# Reading side-chain swaps in a minibinder for a universal stress protein

The target, a bacterial universal stress protein: MLKKILVAFDGSEESVKAFNFALSLVDEFASKDKEILLLSVAQPPEHGEIVETKAVIDSATEYYKREFEKILPIAKAHSVEVKTDIAVGHPADQIVRYASENGFDMIIMGQRGMSKIERWLLGSVSRRVATYATCPVVIVK

The starting minibinder, 64 residues long: MKKKKLKKMRTKFDKKNGILIVVIDEPKLSKIAEAVVKFIRKLFKLKEEDIEEKEFYVEVEEED

Co-folded model of the target and the binder:
Amino acid sequence: MLKKILVAFDGSEESVKAFNFALSLVDEFASKDKEILLLSVAQPPEHGEIVETKAVIDSATEYYKREFEKILPIAKAHSVEVKTDIAVGHPADQIVRYASENGFDMIIMGQRGMSKIERWLLGSVSRRVATYATCPVVIVK
Amino acid sequence: MKKKKLKKMRTKFDKKNGILIVVIDEPKLSKIAEAVVKFIRKLFKLKEEDIEEKEFYVEVEEED
Repeated sequence: MLKKILVAFDGSEESVKAFNFALSLVDEFASKDKEILLLSVAQPPEHGEIVETKAVIDSATEYYKREFEKILPIAKAHSVEVKTDIAVGHPADQIVRYASENGFDMIIMGQRGMSKIERWLLGSVSRRVATYATCPVVIVK
Repeated sequence: MKKKKLKKMRTKFDKKNGILIVVIDEPKLSKIAEAVVKFIRKLFKLKEEDIEEKEFYVEVEEED
């Protein structure tokens, strides 16, 4: 049932909690073909020149690669294949697009301050992902 | 020309542990959400009333 899980990752404590939840979930559903993708999104500046845009994307990419190196060892105690990737664009749009185009069964992401859920006051990325995703979205505090 | 439509959403919320599950209202996705709720209850030893369930509509933009 759950084979492919996308974890939105930005190096924050909340995204680390989302990754740990994903690891616990796949341990319970012990499928041989299970995988987790850590997806980070490098967001271009809204009004940057070509040189500035490349520099911002390269800097973000380098940062996420270093964060992946820090977090991937956590997965070694789990029987799951963990892949990493970095997309470029608007975070929510890329997360939704990536999950749909690659057949992901679930998106897991972190969110600080979920006390306002009754008013649908998630962060802008989390709200947009939850609204437009075609698979279940789990949001972890 | 873009159109705005209403999309029915279902949520299951574990307030004690800060875990929110959001799905569109479709039977296949509801089964996945139920499986995750069962896992969360087992993991944290939650009572049935510890998971809050809601339904609501949100506006979304769709292109024709």

The binder's second strand pairs with the target's backbone at V137, I139 and K141. On one side, the binder's helix covers target F21, L25, E28, F29 and P136. On the other, its first and third strands reach target I117, W120, T131 and Y132.

All structures and binding outcomes here are computed predictions, not measurements. Each mutant is compared with its parent, the best design so far.

## K to A at position 7, I to Y at 19, V to F at 58

Are these swaps predicted to strengthen or weaken binding? To weaken it greatly. In the parent, binder K7 hydrogen-bonds to the backbone of target T131, while binder I19 and V58 rest on target F21 and W120, respectively. The mutant cannot be placed reliably, so contacts offer no explanation.

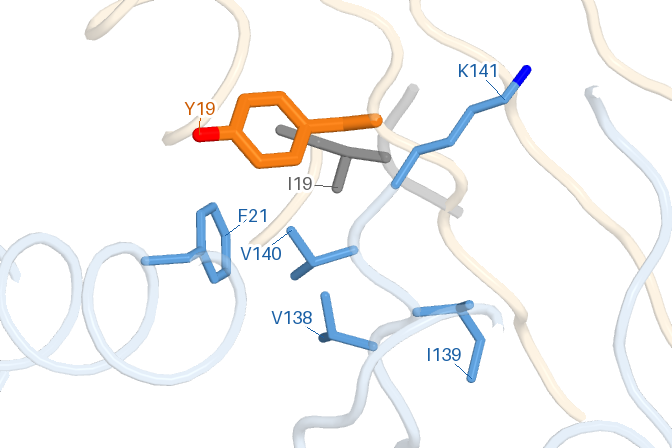
I to Y at position 19 near target F21 and V138, with the old side chain gray, the new one orange and target residues blue. Dashes in these pictures mark polar contacts in a single prediction; some don't hold up in repeat predictions, and the text doesn't count them.

## F to D at position 39

How does F to D at position 39 fare against the parent? Far worse, in the prediction. From the binder's helix, F39 lies across target F21, S24, L25 and E28, whereas aspartate meets only target F29. A short acid probably suits this largely nonpolar patch poorly, especially beside a glutamate.

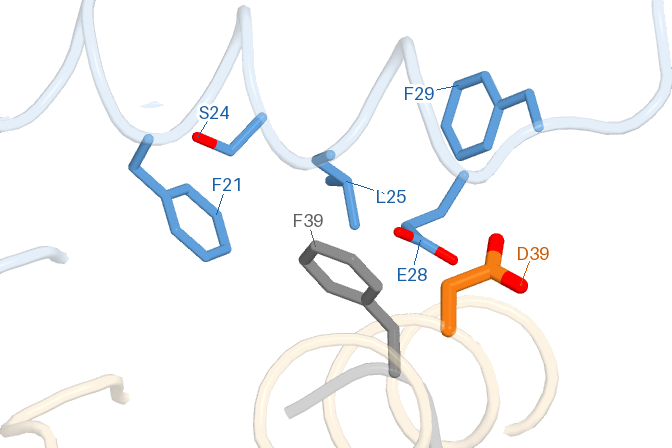
F to D at position 39, with target F21, S24, L25, E28 and F29.

## V to F at position 58

Could V to F at position 58 boost affinity? No, predicted binding falls. This third-strand residue leaves target W120 for target T131. The ring may be too bulky to sit where valine does, and new contacts elsewhere do not compensate.

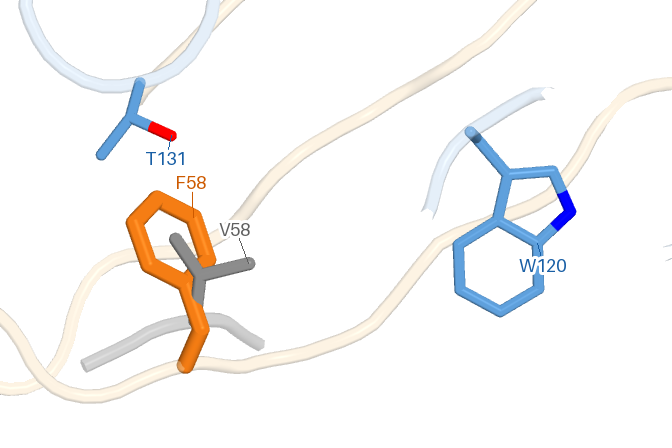
V to F at position 58, with target W120 and T131.

## G to D at position 18, K to F at 54, F to I at 56

Should you expect better or worse binding from this mutant? Worse; modelled binding drops. Binder D18 keeps glycine's backbone bond to target K141 and adds a salt bridge to target K116. Binder F54 reaches target W120, but I56 only grazes that ring, and binder F13 and L20 leave target I117. Lost nonpolar packing may outweigh the gains.

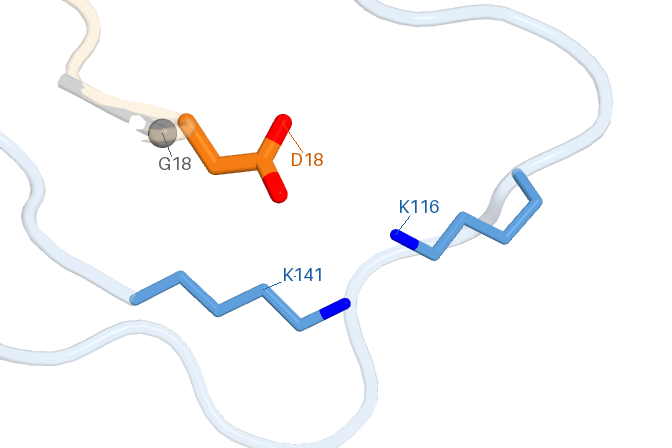
G to D at position 18, with target K116 and K141.

## L to R at position 20, F to R at 56, E to S at 61

With these swaps, is binding tightened or loosened? Greatly loosened, by the prediction. Binder positions 20 and 61 keep their backbone bonds, but R20 trades target I117 and I139 packing for L122, and binder R56 gives up target W120. Uncovering nonpolar surface could be the cost, though no swap is isolated.

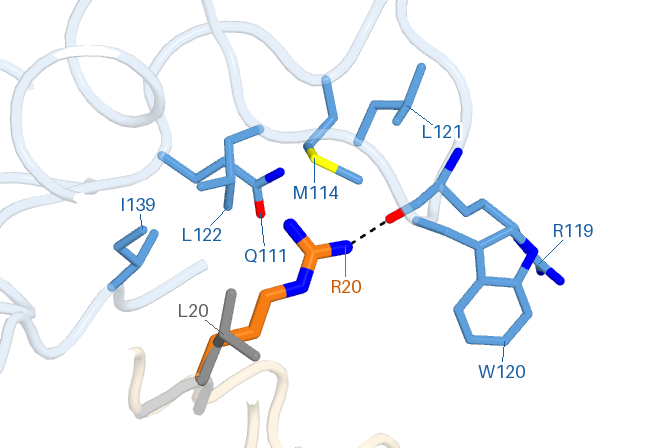
L to R at position 20, with target W120, L122 and I139.

## F to N at position 39

Is F to N at position 39 predicted to strengthen or weaken binding? To weaken it sharply. Like aspartate, asparagine exchanges target F21, S24, L25 and E28 for F29 alone. Because it is neutral, charge cannot explain both results; losing the broad ring is the likelier shared cause.

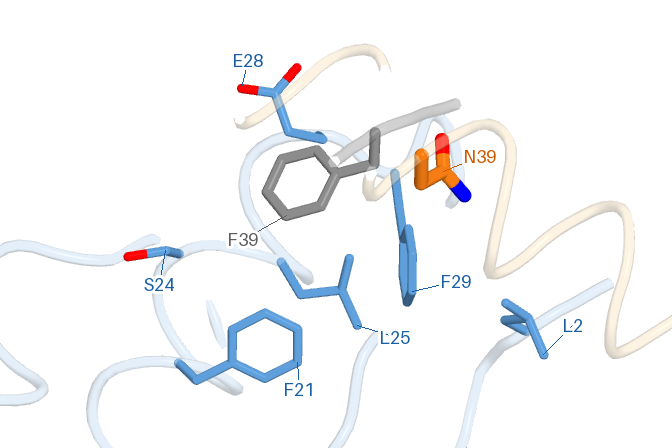
F to N at position 39, with target F21, L25, E28 and F29.

## F to H at position 13, I to L at 21, F to R at 56

How does this mutant compare with the parent? Its computed binding is worse. Binder H13 loses phenylalanine's hold on target M114 and I117, binder L21 only brushes target V138, and binder R56 leaves target W120. Thinner packing at several places probably adds up.

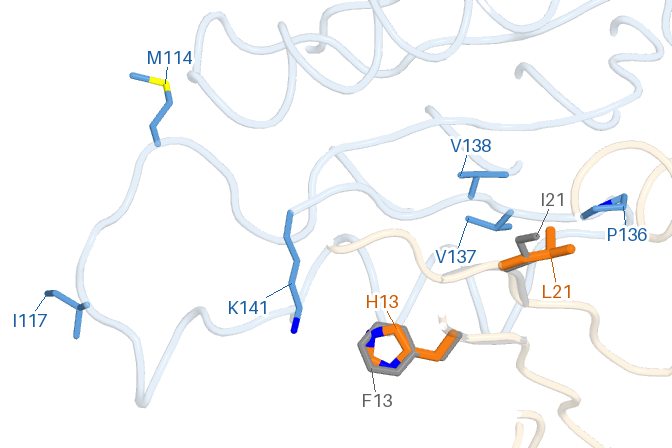
F to H at position 13 and I to L at 21, with target M114, I117 and V138.

## I to L at position 21, V to A at 36, F to L at 39

Could these swaps improve affinity? No, they are expected to reduce it. Binder L21 and A36 ease away from target V138 and M106, respectively. Binder L39 keeps target L25 and E28, exchanging F21 and S24 for F29. All three remain nonpolar, which suggests that shape and volume matter too.

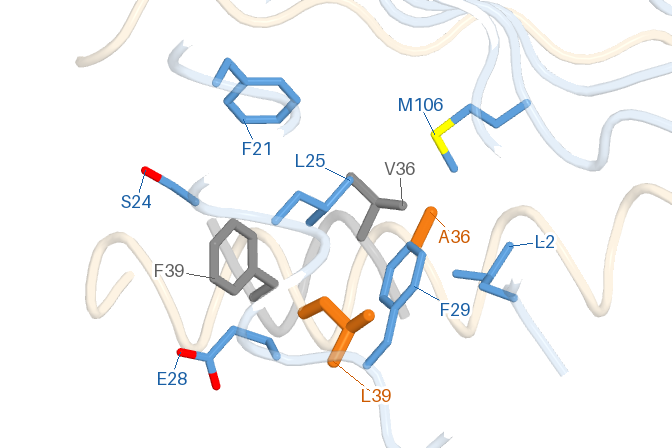
F to L at position 39 and V to A at 36, with target L25, E28, F29 and M106.

## L to M at position 29, V to I at 36, V to P at 60

If you are weighing an order, does this mutant look better or worse? Worse; predicted binding declines. In the binder's helix, M29 adds target T134 and I36 retains target M106. Binder P60, however, only skims target Y132, where valine fits closely. Proline lacks a backbone NH and may distort the third strand.

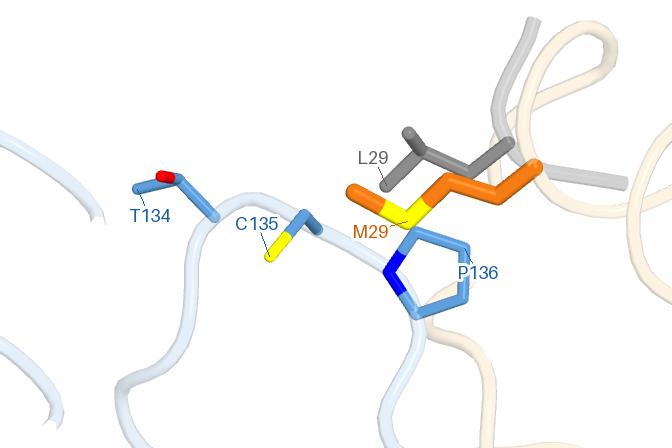
L to M at position 29, with target T134, C135 and P136.

## F to D at position 13

Does F to D at position 13 tighten or loosen binding? It loosens modelled binding considerably. The first-strand ring rests on target M114 and I117, but aspartate finds no lasting partner. The binder shifts, its L20 leaving target I117 and its V22 and F56 leaving target W120. An acid here seems to unsettle the surrounding nonpolar cluster.

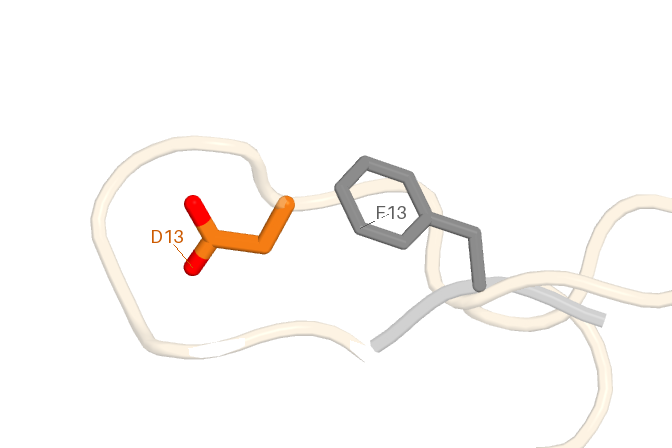
F to D at position 13, with the old binder laid onto the new pose and no target residue near enough to draw.

## K to W at position 7

Is K to W at position 7 predicted to strengthen or weaken binding? To weaken it greatly. Lysine's hydrogen bond to the backbone of target T131 disappears, and tryptophan makes no stable contact in return. The bulky, rigid ring may fit poorly where a slender, positive side chain is accommodated.

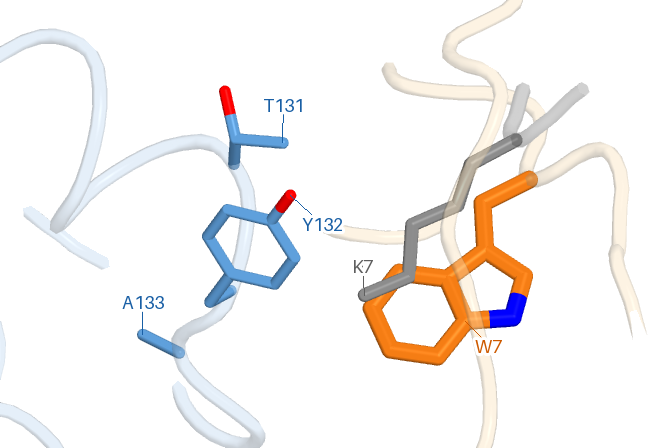
K to W at position 7, with target T131, Y132 and A133.

## L to I at position 20, I to E at 32, V to Y at 58

How does this combination fare? Much worse, as computed. In the parent, binder L20 meets target I117 and I139, binder I32 meets target P136, and binder V58 meets target W120. The mutant has no trustworthy bound arrangement, leaving the cause open.

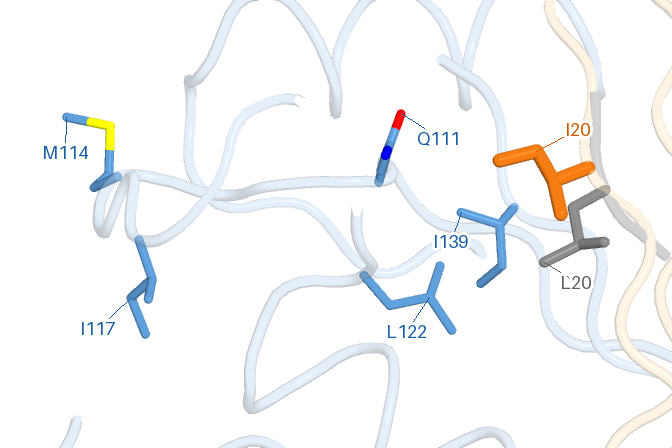
L to I at position 20, with target M114, I117 and I139.

## L to E at position 20, K to R at 42, F to E at 56

Could these charged swaps boost affinity? No, predicted binding falls steeply. Binder R42 preserves the salt bridge to target E28, while binder E20 and E56 abandon nonpolar partners for bridges to target K141 and R127, respectively. The strand pairing slips, with binder V22 now bonding to target I139 instead of V137. The new bridges apparently cannot repay that disruption.

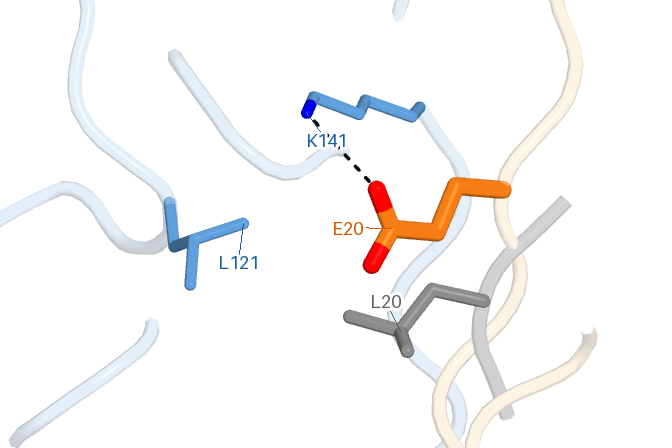
L to E at position 20 near target L121 and K141, with the old binder laid onto the new pose.

## F to M at position 13, L to R at 20, A to G at 35

Should you expect this mutant to bind better or worse? Neither; predicted binding is about level, and the parent stays. Binder M13 loses target M114 and I117, and binder G35 loses target F29. Binder R20 keeps its backbone bond to target I139 but sheds leucine's packing and approaches the positive target K141. These contacts do not explain the tolerance, which suggests that binder F13 and L20 are replaceable in some combinations.

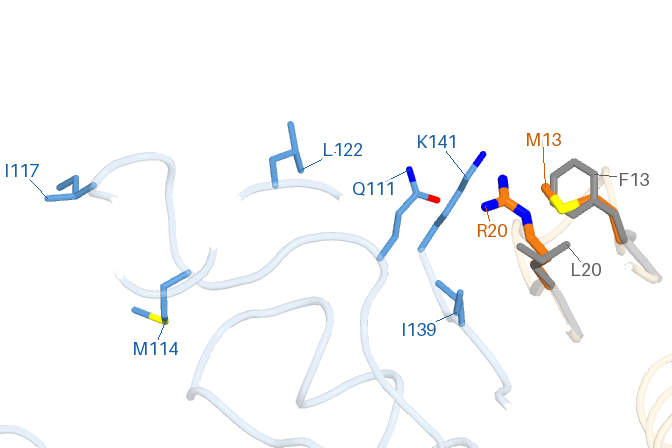
L to R at position 20 and F to M at 13, with target M114, I117, I139 and K141.

## I to K at position 32

With I to K at position 32, is binding tightened or loosened? Tightened, by the prediction, and this mutant becomes the parent. Like isoleucine, the lysine on the binder's helix lies against target P136, but it also forms a salt bridge with target D105. Its carbon stem probably preserves packing while its tip adds attraction. Contacts also rearrange elsewhere, with binder M9 reaching target A130 and T131.

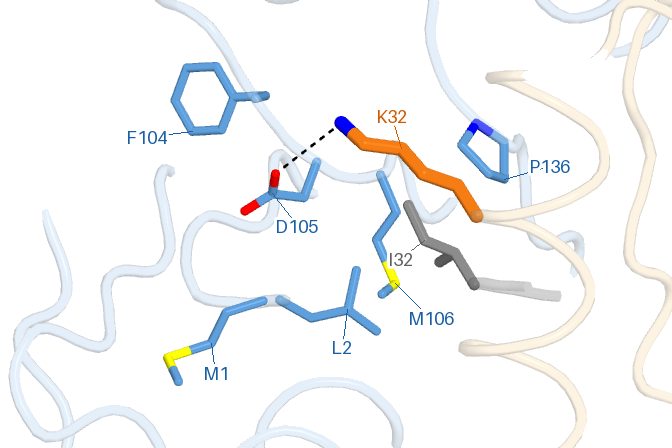
I to K at position 32, with target L2, D105 and P136.

## I to M at position 19, V to T at 22, A to G at 35

Are these swaps predicted to strengthen or weaken the new parent's binding? To weaken it severely. Binder M19 leaves target F21, and binder G35 loses a faint touch on target L2. Binder T22 gives up valine's packing on target W120 and A130 and its backbone bond to target V137. A hydroxyl in this nonpolar spot may disturb strand pairing, though the other swaps could contribute.

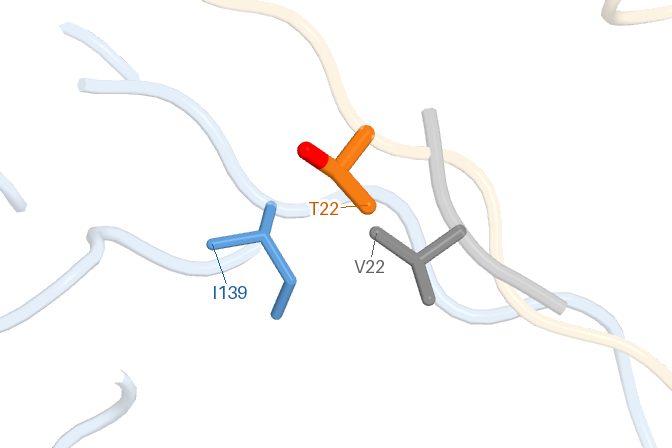
V to T at position 22 near target I139, with the old binder laid onto the new pose.

## K to R at position 7, I to V at 21, F to H at 39

How does this mutant fare against the parent? Better, as modelled, so all three swaps carry forward. Binder K7 has no stable contact in this parent, and R7 restores the bond to the backbone of target T131. Binder V21 still meets target V138, while binder H39 keeps target E28 and F29 but releases L2. Arginine's reach and a polar ring beside glutamate may both help, but the credit cannot be divided.

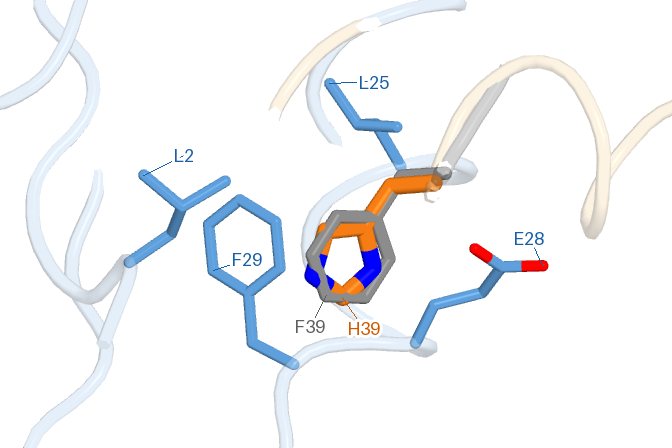
F to H at position 39, with target L2, L25, E28 and F29.

## I to V at position 19, A to I at 33, H to Y at 39

Could these swaps raise affinity? No, computed binding drops sharply. Binder V19 retains target F21, and binder Y39 adds target L2 to histidine's partners. Binder I33 makes less contact with target P136 than alanine does, and binder K32 loses packing against target D105. Extra bulk may unseat the helix, although these modest changes hardly explain so large a drop.

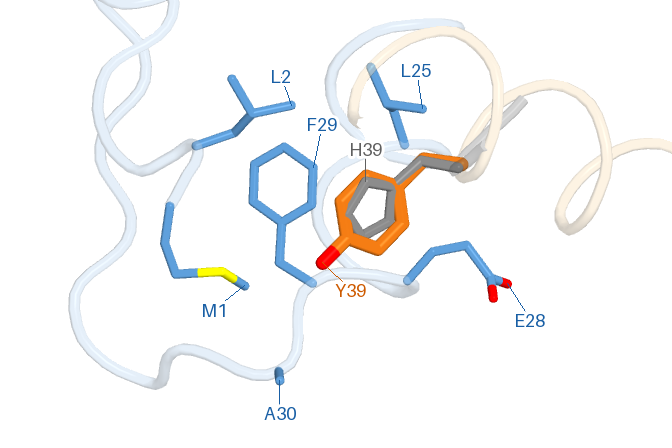
H to Y at position 39, with target L2, E28 and F29.

## What this target wants from a binder

The best predicted design carries K to R at position 7, I to V at 21, I to K at 32 and F to H at 39: MKKKKLRKMRTKFDKKNGILVVVIDEPKLSKKAEAVVKHIRKLFKLKEEDIEEKEFYVEVEEED

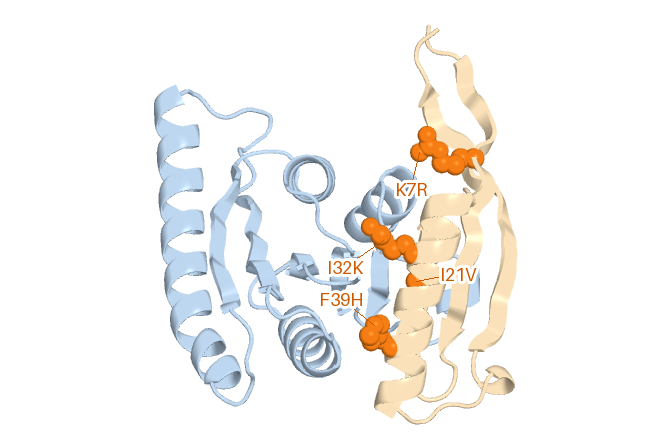
The final complex, with the target pale blue, the binder pale orange and side chains that differ from the start as orange spheres.

The predictions favor a paired strand, with binder positions 18, 20 and 22 bonded to the backbone of target K141, I139 and V137. Nonpolar side chains accompany it: binder I19 on target F21, binder V21 on target V138 and binder V22 on target A130.

Along the helix, they favor lysine at position 32, reaching target D105, the only gain traced to one swap. Position 39 does best with phenylalanine or histidine near target E28, alongside a small alanine at binder position 33 and valine at 36.

On the other flank, they favor a long, positive side chain at position 7 near target T131, phenylalanine at 56 against target W120, and valines at binder positions 58 and 60. Binder F13 and L20 cover target I117, with some room for replacement.

Single swaps argue against tryptophan at position 7, aspartate at 13, aspartate or asparagine at 39, and phenylalanine at 58. Charged residues at 56, threonine at 22, tyrosine at 39 and proline at 60 are also suspect, though each appears only in combinations predicted to bind less well.